# Designing a minibinder for a phage VRR-NUC protein

The target is a VRR-NUC domain containing protein from an uncultured Caudovirales phage.

Target sequence: MEMTESEFKDIIIAVAKRYGWLIHHDLPAQNSRGRWGTHIQGDVGFPDLVLLHPVSGKLYIVELKSDKGKLTPGQKRWMMAFENAGIYNTVLKPNDMEYALYLLTNHQI

Starting binder, the first template: QEEESESEEEAEEYVDEIIEALEDSRMRHVAKMLFRSIKRLAKRLPGEEARELARLLMELIVKIFKRKGFYEDAEKFEKILEKQ

Structure prediction before any mutation:
Amino acid sequence: MEMTESEFKDIIIAVAKRYGWLIHHDLPAQNSRGRWGTHIQGDVGFPDLVLLHPVSGKLYIVELKSDKGKLTPGQKRWMMAFENAGIYNTVLKPNDMEYALYLLTNHQI
Amino acid sequence: QEEESESEEEAEEYVDEIIEALEDSRMRHVAKMLFRSIKRLAKRLPGEEARELARLLMELIVKIFKRKGFYEDAEKFEKILEKQ
């Protein structure tokens, strides 16, 4: 049995919350009326997670994949652009769990 | 070698217990990799922090097991949580 991307994401989000990270992810939320009908226009493939620690100032742009997952062309474009801007970004898979947990628990400045 | 803190040793023992419980679980490959990662991190984390992280991850694994219908595995890990 393999961990799904969604299960991996749940783990990452839970640990990030425990360690005080601000989290942005693009999961649609249906609330009283606005989210489903609102439109955010832009280039496809924005990374799954933005993690910003309000105390340390660390900023991670993260794409999550299952171990079999591949980057789409749009995801590759976004991640290359972040790298060119000098903004750390990475792809994390369940096989990268130790590194992912290191990033999230490394809360010193 | 960094093996002196009693708090760190206690956290490593807790993680080892979880890893042993996972040997027979249906998600053993993935869950074992998760907790082995915690065991390695325990050498750099304060022992209380490592234990709290292991507890959080075990609670998440229990939820995943229950969602997948692996109730016997979930119960095994809930018993470990109750020891704390």

All structures and binding effects described here are predicted by computation, not measured.

## Trial 1

Binder Lys68 touches target Met1 and forms a salt bridge with target Glu7. What does isoleucine in place of Lys68 do?

The variant is a far poorer predicted binder and is dropped. No reliable complex emerges, probably because isoleucine cannot pair with the glutamate's negative charge.

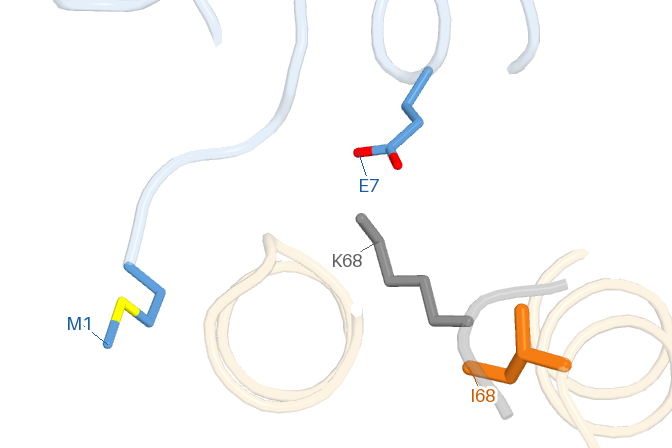
Isoleucine in place of Lys68 near target Met1 and Glu7, with the old side chain gray, the new one orange and target residues blue. Only one of the repeated predictions is pictured each time, with dashes for its possible hydrogen bonds; the discussion ignores those that don't recur across predictions.

## Trial 2

What about leucine in place of Phe70, a binder loop residue resting against target Met1?

Predicted binding is about the same, so the template stays. Leucine keeps the contact, suggesting that an aromatic ring is unnecessary here.

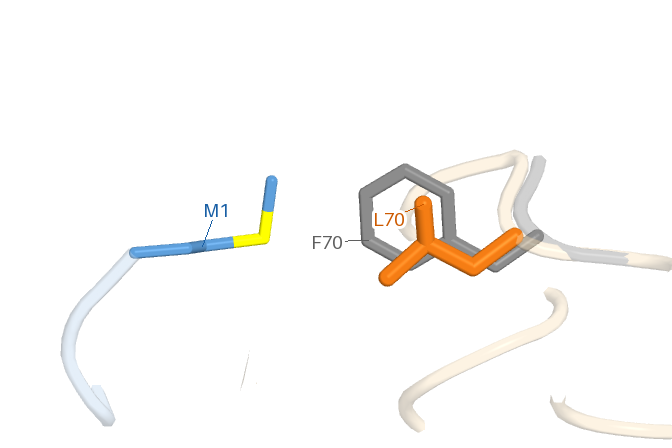
Leucine in place of Phe70, beside target Met1.

## Trial 3

Binder Glu78, in helix 5, makes no lasting target contact. Does lysine in place of Glu78 matter?

This is a comparable predicted binder, and Glu78 stays. Lysine also makes no lasting contact, which may be why reversing the charge matters little.

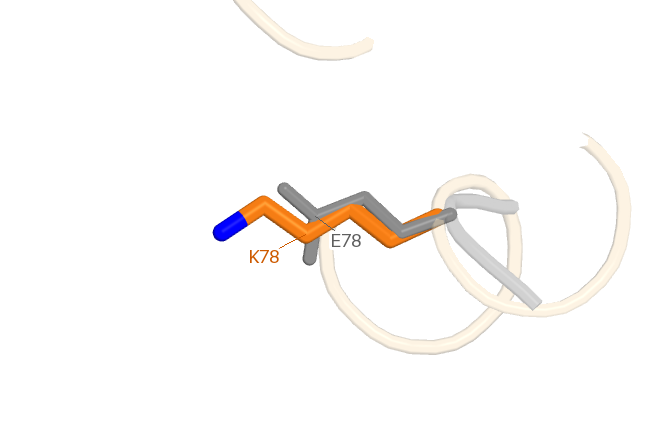
Lysine in place of Glu78, with no target residue close enough to draw.

## Trial 4

Binder Met27 touches target Met1, Leu45 grazes target Thr105, Glu49 hydrogen-bonds to target Tyr19, and Leu53 meets target Val15. What follows from tryptophan in place of Met27, threonine in place of Leu45, glutamine in place of Glu49 and tyrosine in place of Leu53?

A poorer predicted binder results, and the template stands. Its placement is uncertain. The larger rings may crowd the interface, but no substitution is isolated.

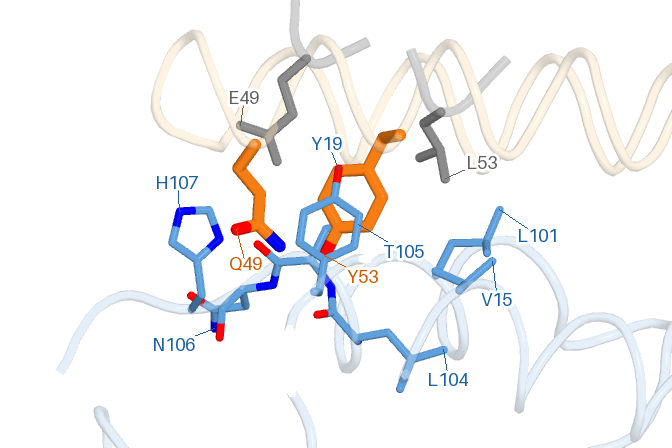
Tyrosine in place of Leu53 and glutamine in place of Glu49, overlaid on the template's pose near target Val15, Tyr19 and Thr105.

## Trial 5

Binder Glu49 bonds to target Tyr19, while Leu60 lies against target Ile11 and Ala14. How does the design fare with leucine in place of Glu49 and tyrosine in place of Leu60?

It is a poorer predicted binder and is discarded. No dependable binding mode appears. Leucine's side chain cannot hydrogen-bond and tyrosine may be too bulky, so either could be responsible.

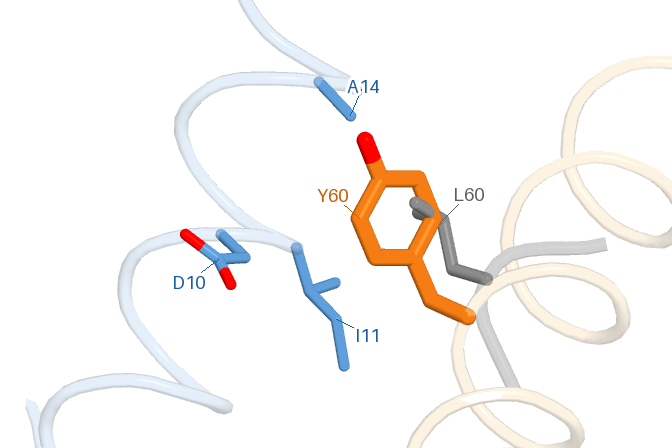
Tyrosine in place of Leu60, near target Asp10, Ile11 and Ala14.

## Trial 6

Binder Ser37 hydrogen-bonds to the backbone of target Glu98, and Ile64 touches target Glu7. What comes of asparagine in place of Ser37 and tyrosine in place of Ile64?

The pair gives a far poorer predicted binder, and neither is kept. The complex is unresolved, perhaps because one or both larger side chains lack room.

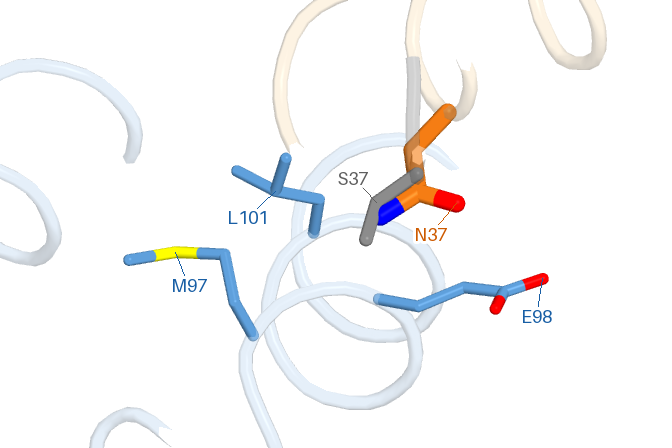
Asparagine in place of Ser37, near target Met97, Glu98 and Leu101.

## Trial 7

Binder Leu34 touches target Met97, Arg40 pairs with target Glu98, Leu41 covers target Leu101 and Tyr102, and Glu49 bonds to target Tyr19. What happens with methionine in place of Leu34, lysine in place of Arg40, glutamine in place of Leu41 and leucine in place of Glu49?

The template stays, as this is a poorer predicted binder. Met34 adds target Ile11 and Lys40 keeps the salt bridge, but Gln41 loses target Leu101 and Leu49 trades target Tyr19 for Gln108. The lost hydrophobic contact and hydrogen bond plausibly outweigh the gains.

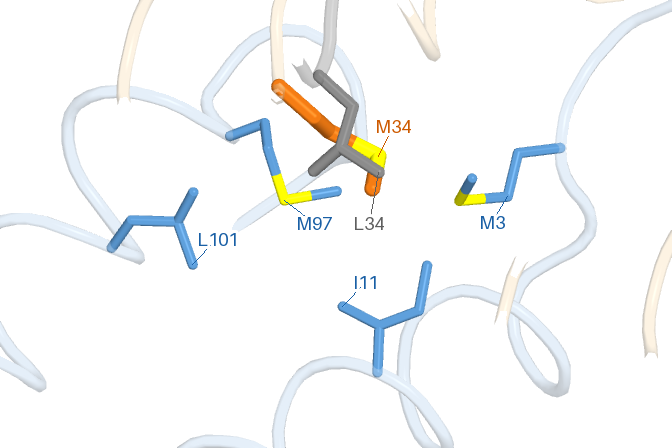
Methionine in place of Leu34, among target Met3, Ile11, Met97 and Leu101.

## Trial 8

Binder Ser37 bonds to target Glu98, and Leu60 meets target Ile11 and Ala14. What do alanine in place of Ser37 and threonine in place of Leu60 do?

They give a similar predicted binder, leaving the template unchanged. Ala37 touches target Met97 and Glu98, Thr60 touches target Asp10 and Ile11, and binder Ile64 also reaches that isoleucine. The serine's hydrogen bond appears dispensable.

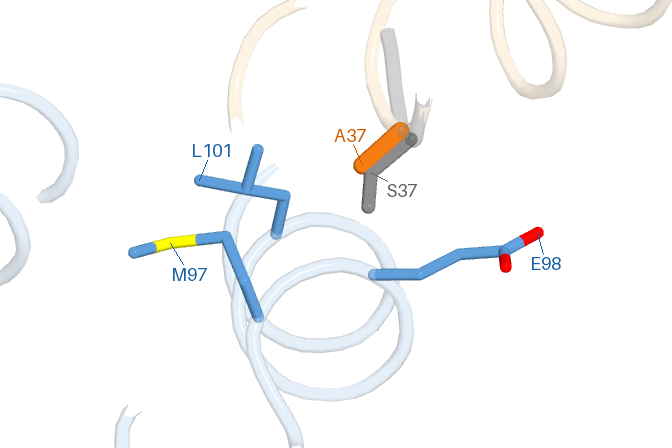
Alanine in place of Ser37, near target Met97, Glu98 and Leu101.

## Trial 9

Binder Ser37 faces target Glu98, and Leu41, one turn along, contacts target Leu101 and Tyr102. What about histidine in place of Ser37 with isoleucine in place of Leu41?

This poorer predicted binder is set aside. It docks uncertainly, and either histidine's bulk or isoleucine's branching near the backbone could disturb the fit.

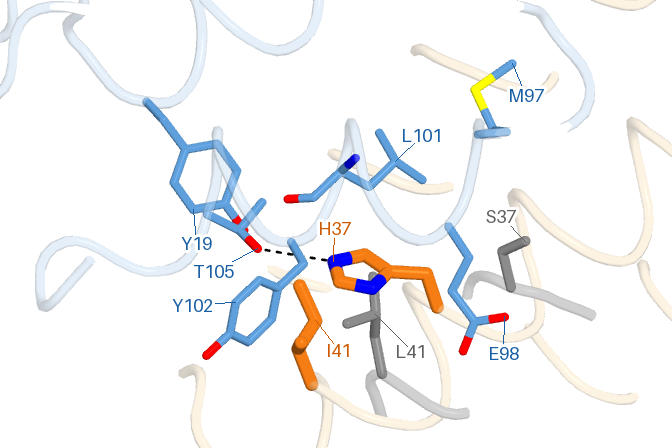
Histidine in place of Ser37 and isoleucine in place of Leu41, near target Glu98, Leu101 and Tyr102.

## Trial 10

Binder Ser37 and Phe70 contact target Glu98 and Met1, respectively. How do methionine in place of Ser37 and leucine in place of Phe70 fare?

Together they make a poorer predicted binder and are dropped. No convincing complex forms. Since Leu70 alone changes little, Met37 is the likelier cause, suggesting limited space there.

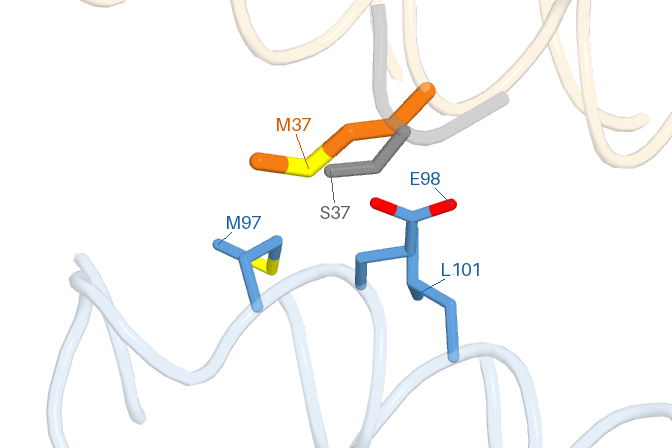
Methionine in place of Ser37, near target Met97, Glu98 and Leu101.

## Trial 11

Binder Val30 touches target Glu2 and Met3, Ser37 bonds to target Glu98, Leu45 grazes target Thr105, and Ile61 has no consistent target partner. What follows from isoleucine in place of Val30, alanine in place of Ser37, methionine in place of Leu45 and phenylalanine in place of Ile61?

The result is a better predicted binder and becomes the template. Ile30 and Phe61 both meet target Met3, Ala37 rests on target Glu98, and Met45 settles against target Thr105. Added nonpolar packing probably helps, though no single substitution can be credited.

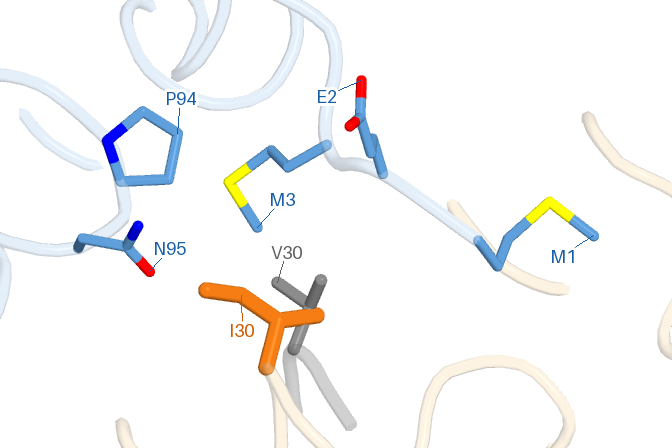
Isoleucine in place of Val30, near target Met1, Glu2 and Met3.

## Trial 12

Binder Ile30, Leu34 and Leu53 touch target Met3, Met97 and Val15, respectively, while Leu56 spans target Ala14, Val15 and Arg18. What happens with glutamine in place of Ile30, isoleucine in place of Leu34 and lysine in place of both Leu53 and Leu56?

A far poorer predicted binder emerges, so the template holds. Its contacts cannot be reliably assigned. Burying polar and charged groups against this largely hydrophobic surface is probably costly.

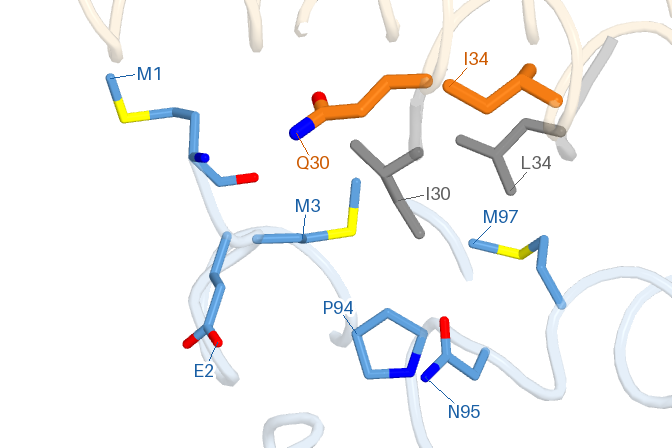
Glutamine in place of Ile30 and isoleucine in place of Leu34, overlaid on the template's pose near target Met3 and Met97.

## Trial 13

Binder Leu60 still lies against target Ile11 and Ala14. What does threonine in place of Leu60 do alone?

It yields a better predicted binder, the new template. Thr60 retains target Ile11, binder Ile64 gains that contact too, and binder Arg67 forms a salt bridge with target Asp10. The smaller residue may let helix 4 settle closer. Given trial 8, the benefit seems to depend on the surrounding sequence.

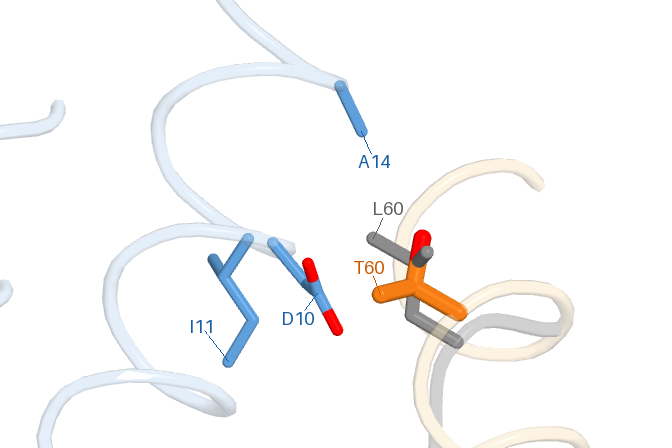
Threonine in place of Leu60, near target Asp10, Ile11 and Ala14.

## Trial 14

Binder Ser25, in helix 3, has no persistent target contact. What is the effect of proline in place of Ser25?

The variant is a poorer predicted binder, and serine stays. Binder Pro25 and Arg26 reach target Met1, and Arg26 pairs with target Glu7. However, binder Met27, Ile38 and Phe61 lose target Met1, Leu101 and Met3, respectively. Proline's rigid backbone may reposition the helix unfavorably.

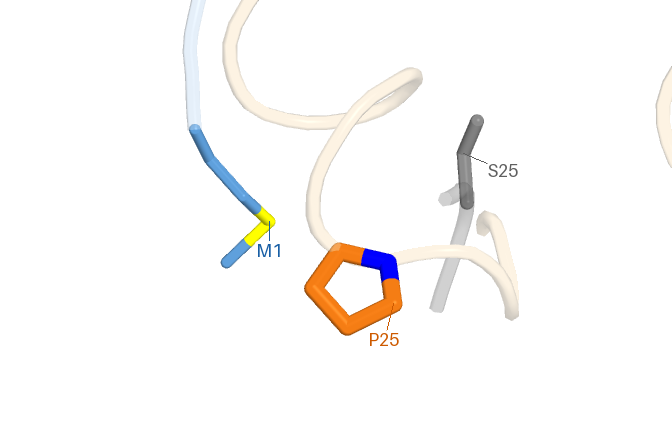
Proline in place of Ser25 near target Met1, with the old binder overlaid on the new pose.

## Trial 15

Binder His29 lacks a regular target partner, and Met33 only brushes target Pro94 and Asn95. What about asparagine in place of His29 and isoleucine in place of Met33?

Neither is adopted, because the combination is a poorer predicted binder. Asn29 grazes target Met1, and Ile33 brushes target Pro94, Asn95 and Met97. Gains include a salt bridge from binder Arg44 to target Glu98, but the three contacts lost in trial 14 disappear again. Isoleucine may suit this helix less well, though the contacts leave the cause open.

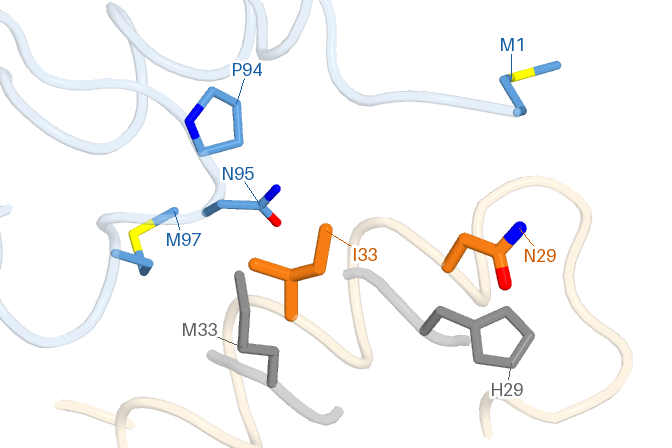
Isoleucine in place of Met33 and asparagine in place of His29, near target Met1, Pro94, Asn95 and Met97.

## Trial 16

Binder Leu34 touches target Ile11 and Met97, Ala37 touches target Glu98, and Arg40 and Arg67 pair with target Glu98 and Asp10, respectively. What comes of tyrosine in place of Leu34, glutamate in place of Ala37, asparagine in place of Arg40 and alanine in place of Arg67?

This is a far poorer predicted binder, and the template remains. No trustworthy arrangement is found. Removing both arginines, placing an acid beside target Glu98 and enlarging binder position 34 could all contribute.

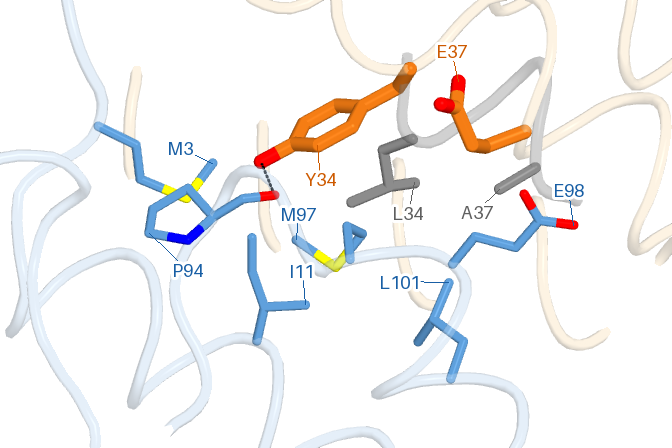
Tyrosine in place of Leu34 and glutamate in place of Ala37, near target Ile11, Met97 and Glu98.

## Trial 17

Neither His29 nor Phe77 of the binder consistently touches the target. What happens with asparagine in place of His29 and valine in place of Phe77?

The design is a better predicted binder and takes over as template. Asn29 grazes target Met1, while Val77 stays off the interface. Binder Arg26 now hydrogen-bonds to the backbone of target Glu2 and pairs with target Glu7, and binder Met33 gains target Met3. These indirect gains may explain the result, although the three contacts lost in trial 14 vanish here too. Neither substitution is tested alone.

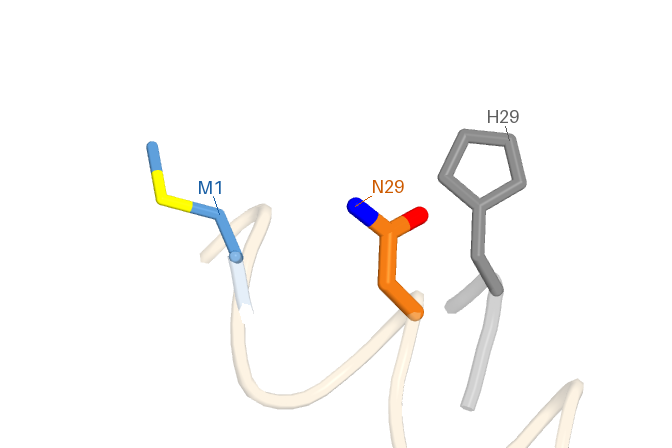
Asparagine in place of His29, beside target Met1.

## Trial 18

Binder Arg26 engages target Met1, Glu2 and Glu7, Met33 touches target Met3 and Met97, Leu57 meets target Leu101, and Arg67 pairs with target Asp10. How do lysine in place of Arg26, valine in place of Met33, tryptophan in place of Leu57 and tyrosine in place of Arg67 fare?

They produce a far poorer predicted binder and are discarded. The binding geometry is uncertain. Lost arginine interactions and mismatched hydrophobic shapes are both plausible causes.

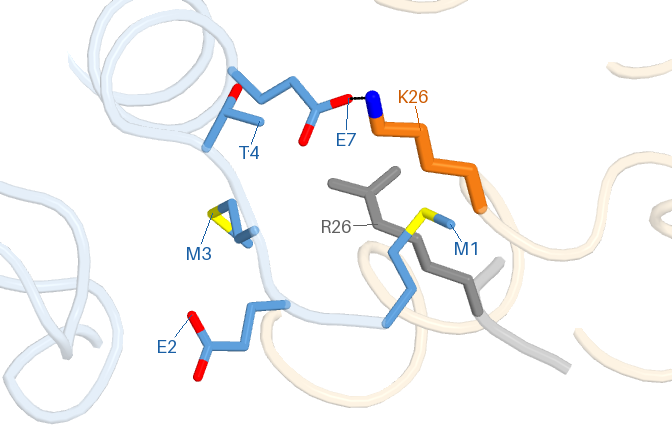
Lysine in place of Arg26, near target Met1, Glu2 and Glu7.

## Trial 19

Binder Met33 contacts target Met3 and Met97, Leu53 meets target Val15, Leu57 meets target Leu101, and Phe65 brushes target Glu7. What follows from phenylalanine in place of Met33, lysine in place of Leu53, serine in place of Leu57 and valine in place of Phe65?

The template is retained over this far poorer predicted binder. The binder shifts: Phe33 touches target Met3 and Pro94, Lys53 moves to target Thr105, and Ser57 and Val65 make no lasting contact. Binder Leu34 loses target Ile11 and Met97, and Glu49 loses its hydrogen bond to target Tyr19. Replacing two leucines with polar residues probably undermines the hydrophobic center.

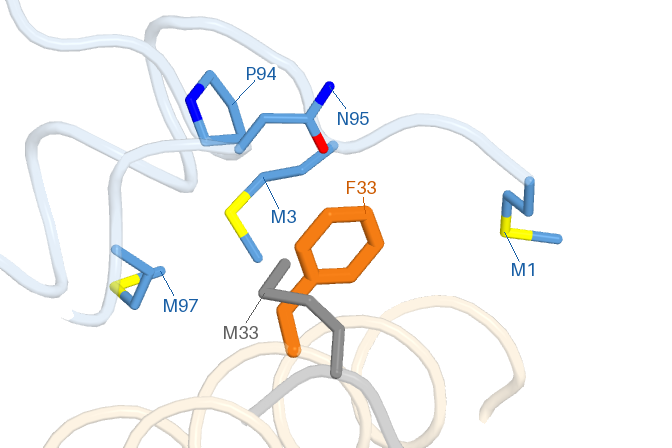
Phenylalanine in place of Met33, near target Met3, Pro94 and Met97.

## What the target wants

The best design comes from trial 17 and is a far better predicted binder than the start. It carries Asn29, Ile30, Ala37, Met45, Thr60, Phe61 and Val77.

Final sequence: QEEESESEEEAEEYVDEIIEALEDSRMRNIAKMLFRAIKRLAKRMPGEEARELARLLMETFVKIFKRKGFYEDAEKVEKILEKQ

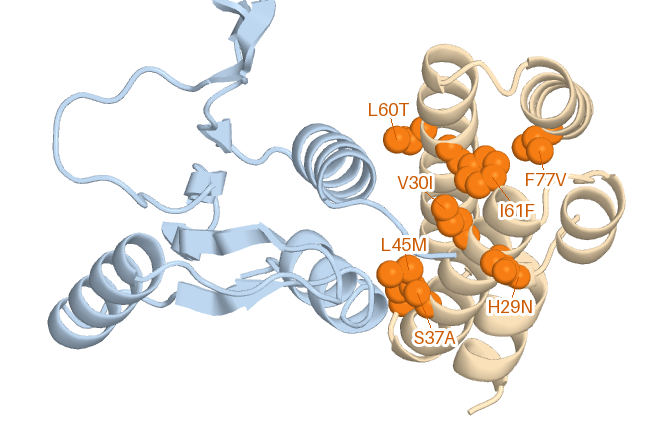
The final complex, with the target pale blue, the binder pale orange and side chains that differ from the start as orange spheres.

The predictions favor a hydrophobic face built from two binder helices. On helix 3, Ile30, Met33, Leu34 and Leu41 cover target Met3, Ile11, Met97, Leu101 and Tyr102. On helix 4, Leu53, Leu56, Leu57 and Ile64 cover target Ile11, Val15 and Leu101. Small residues suit binder positions 37 and 60, here alanine and threonine.

Around this face, the predictions favor positive binder residues, with Arg26 and Lys68 opposite target Glu7, Arg67 opposite target Asp10 and Arg40 beside target Glu98. Binder Glu49 adds a hydrogen bond to target Tyr19.

They disfavor replacing binder Lys68 with isoleucine or Ser25 with proline, each tested alone. On the weaker evidence of combined substitutions, they also disfavor bulky residues at binder positions 37 and 60, and polar or charged ones within the hydrophobic face.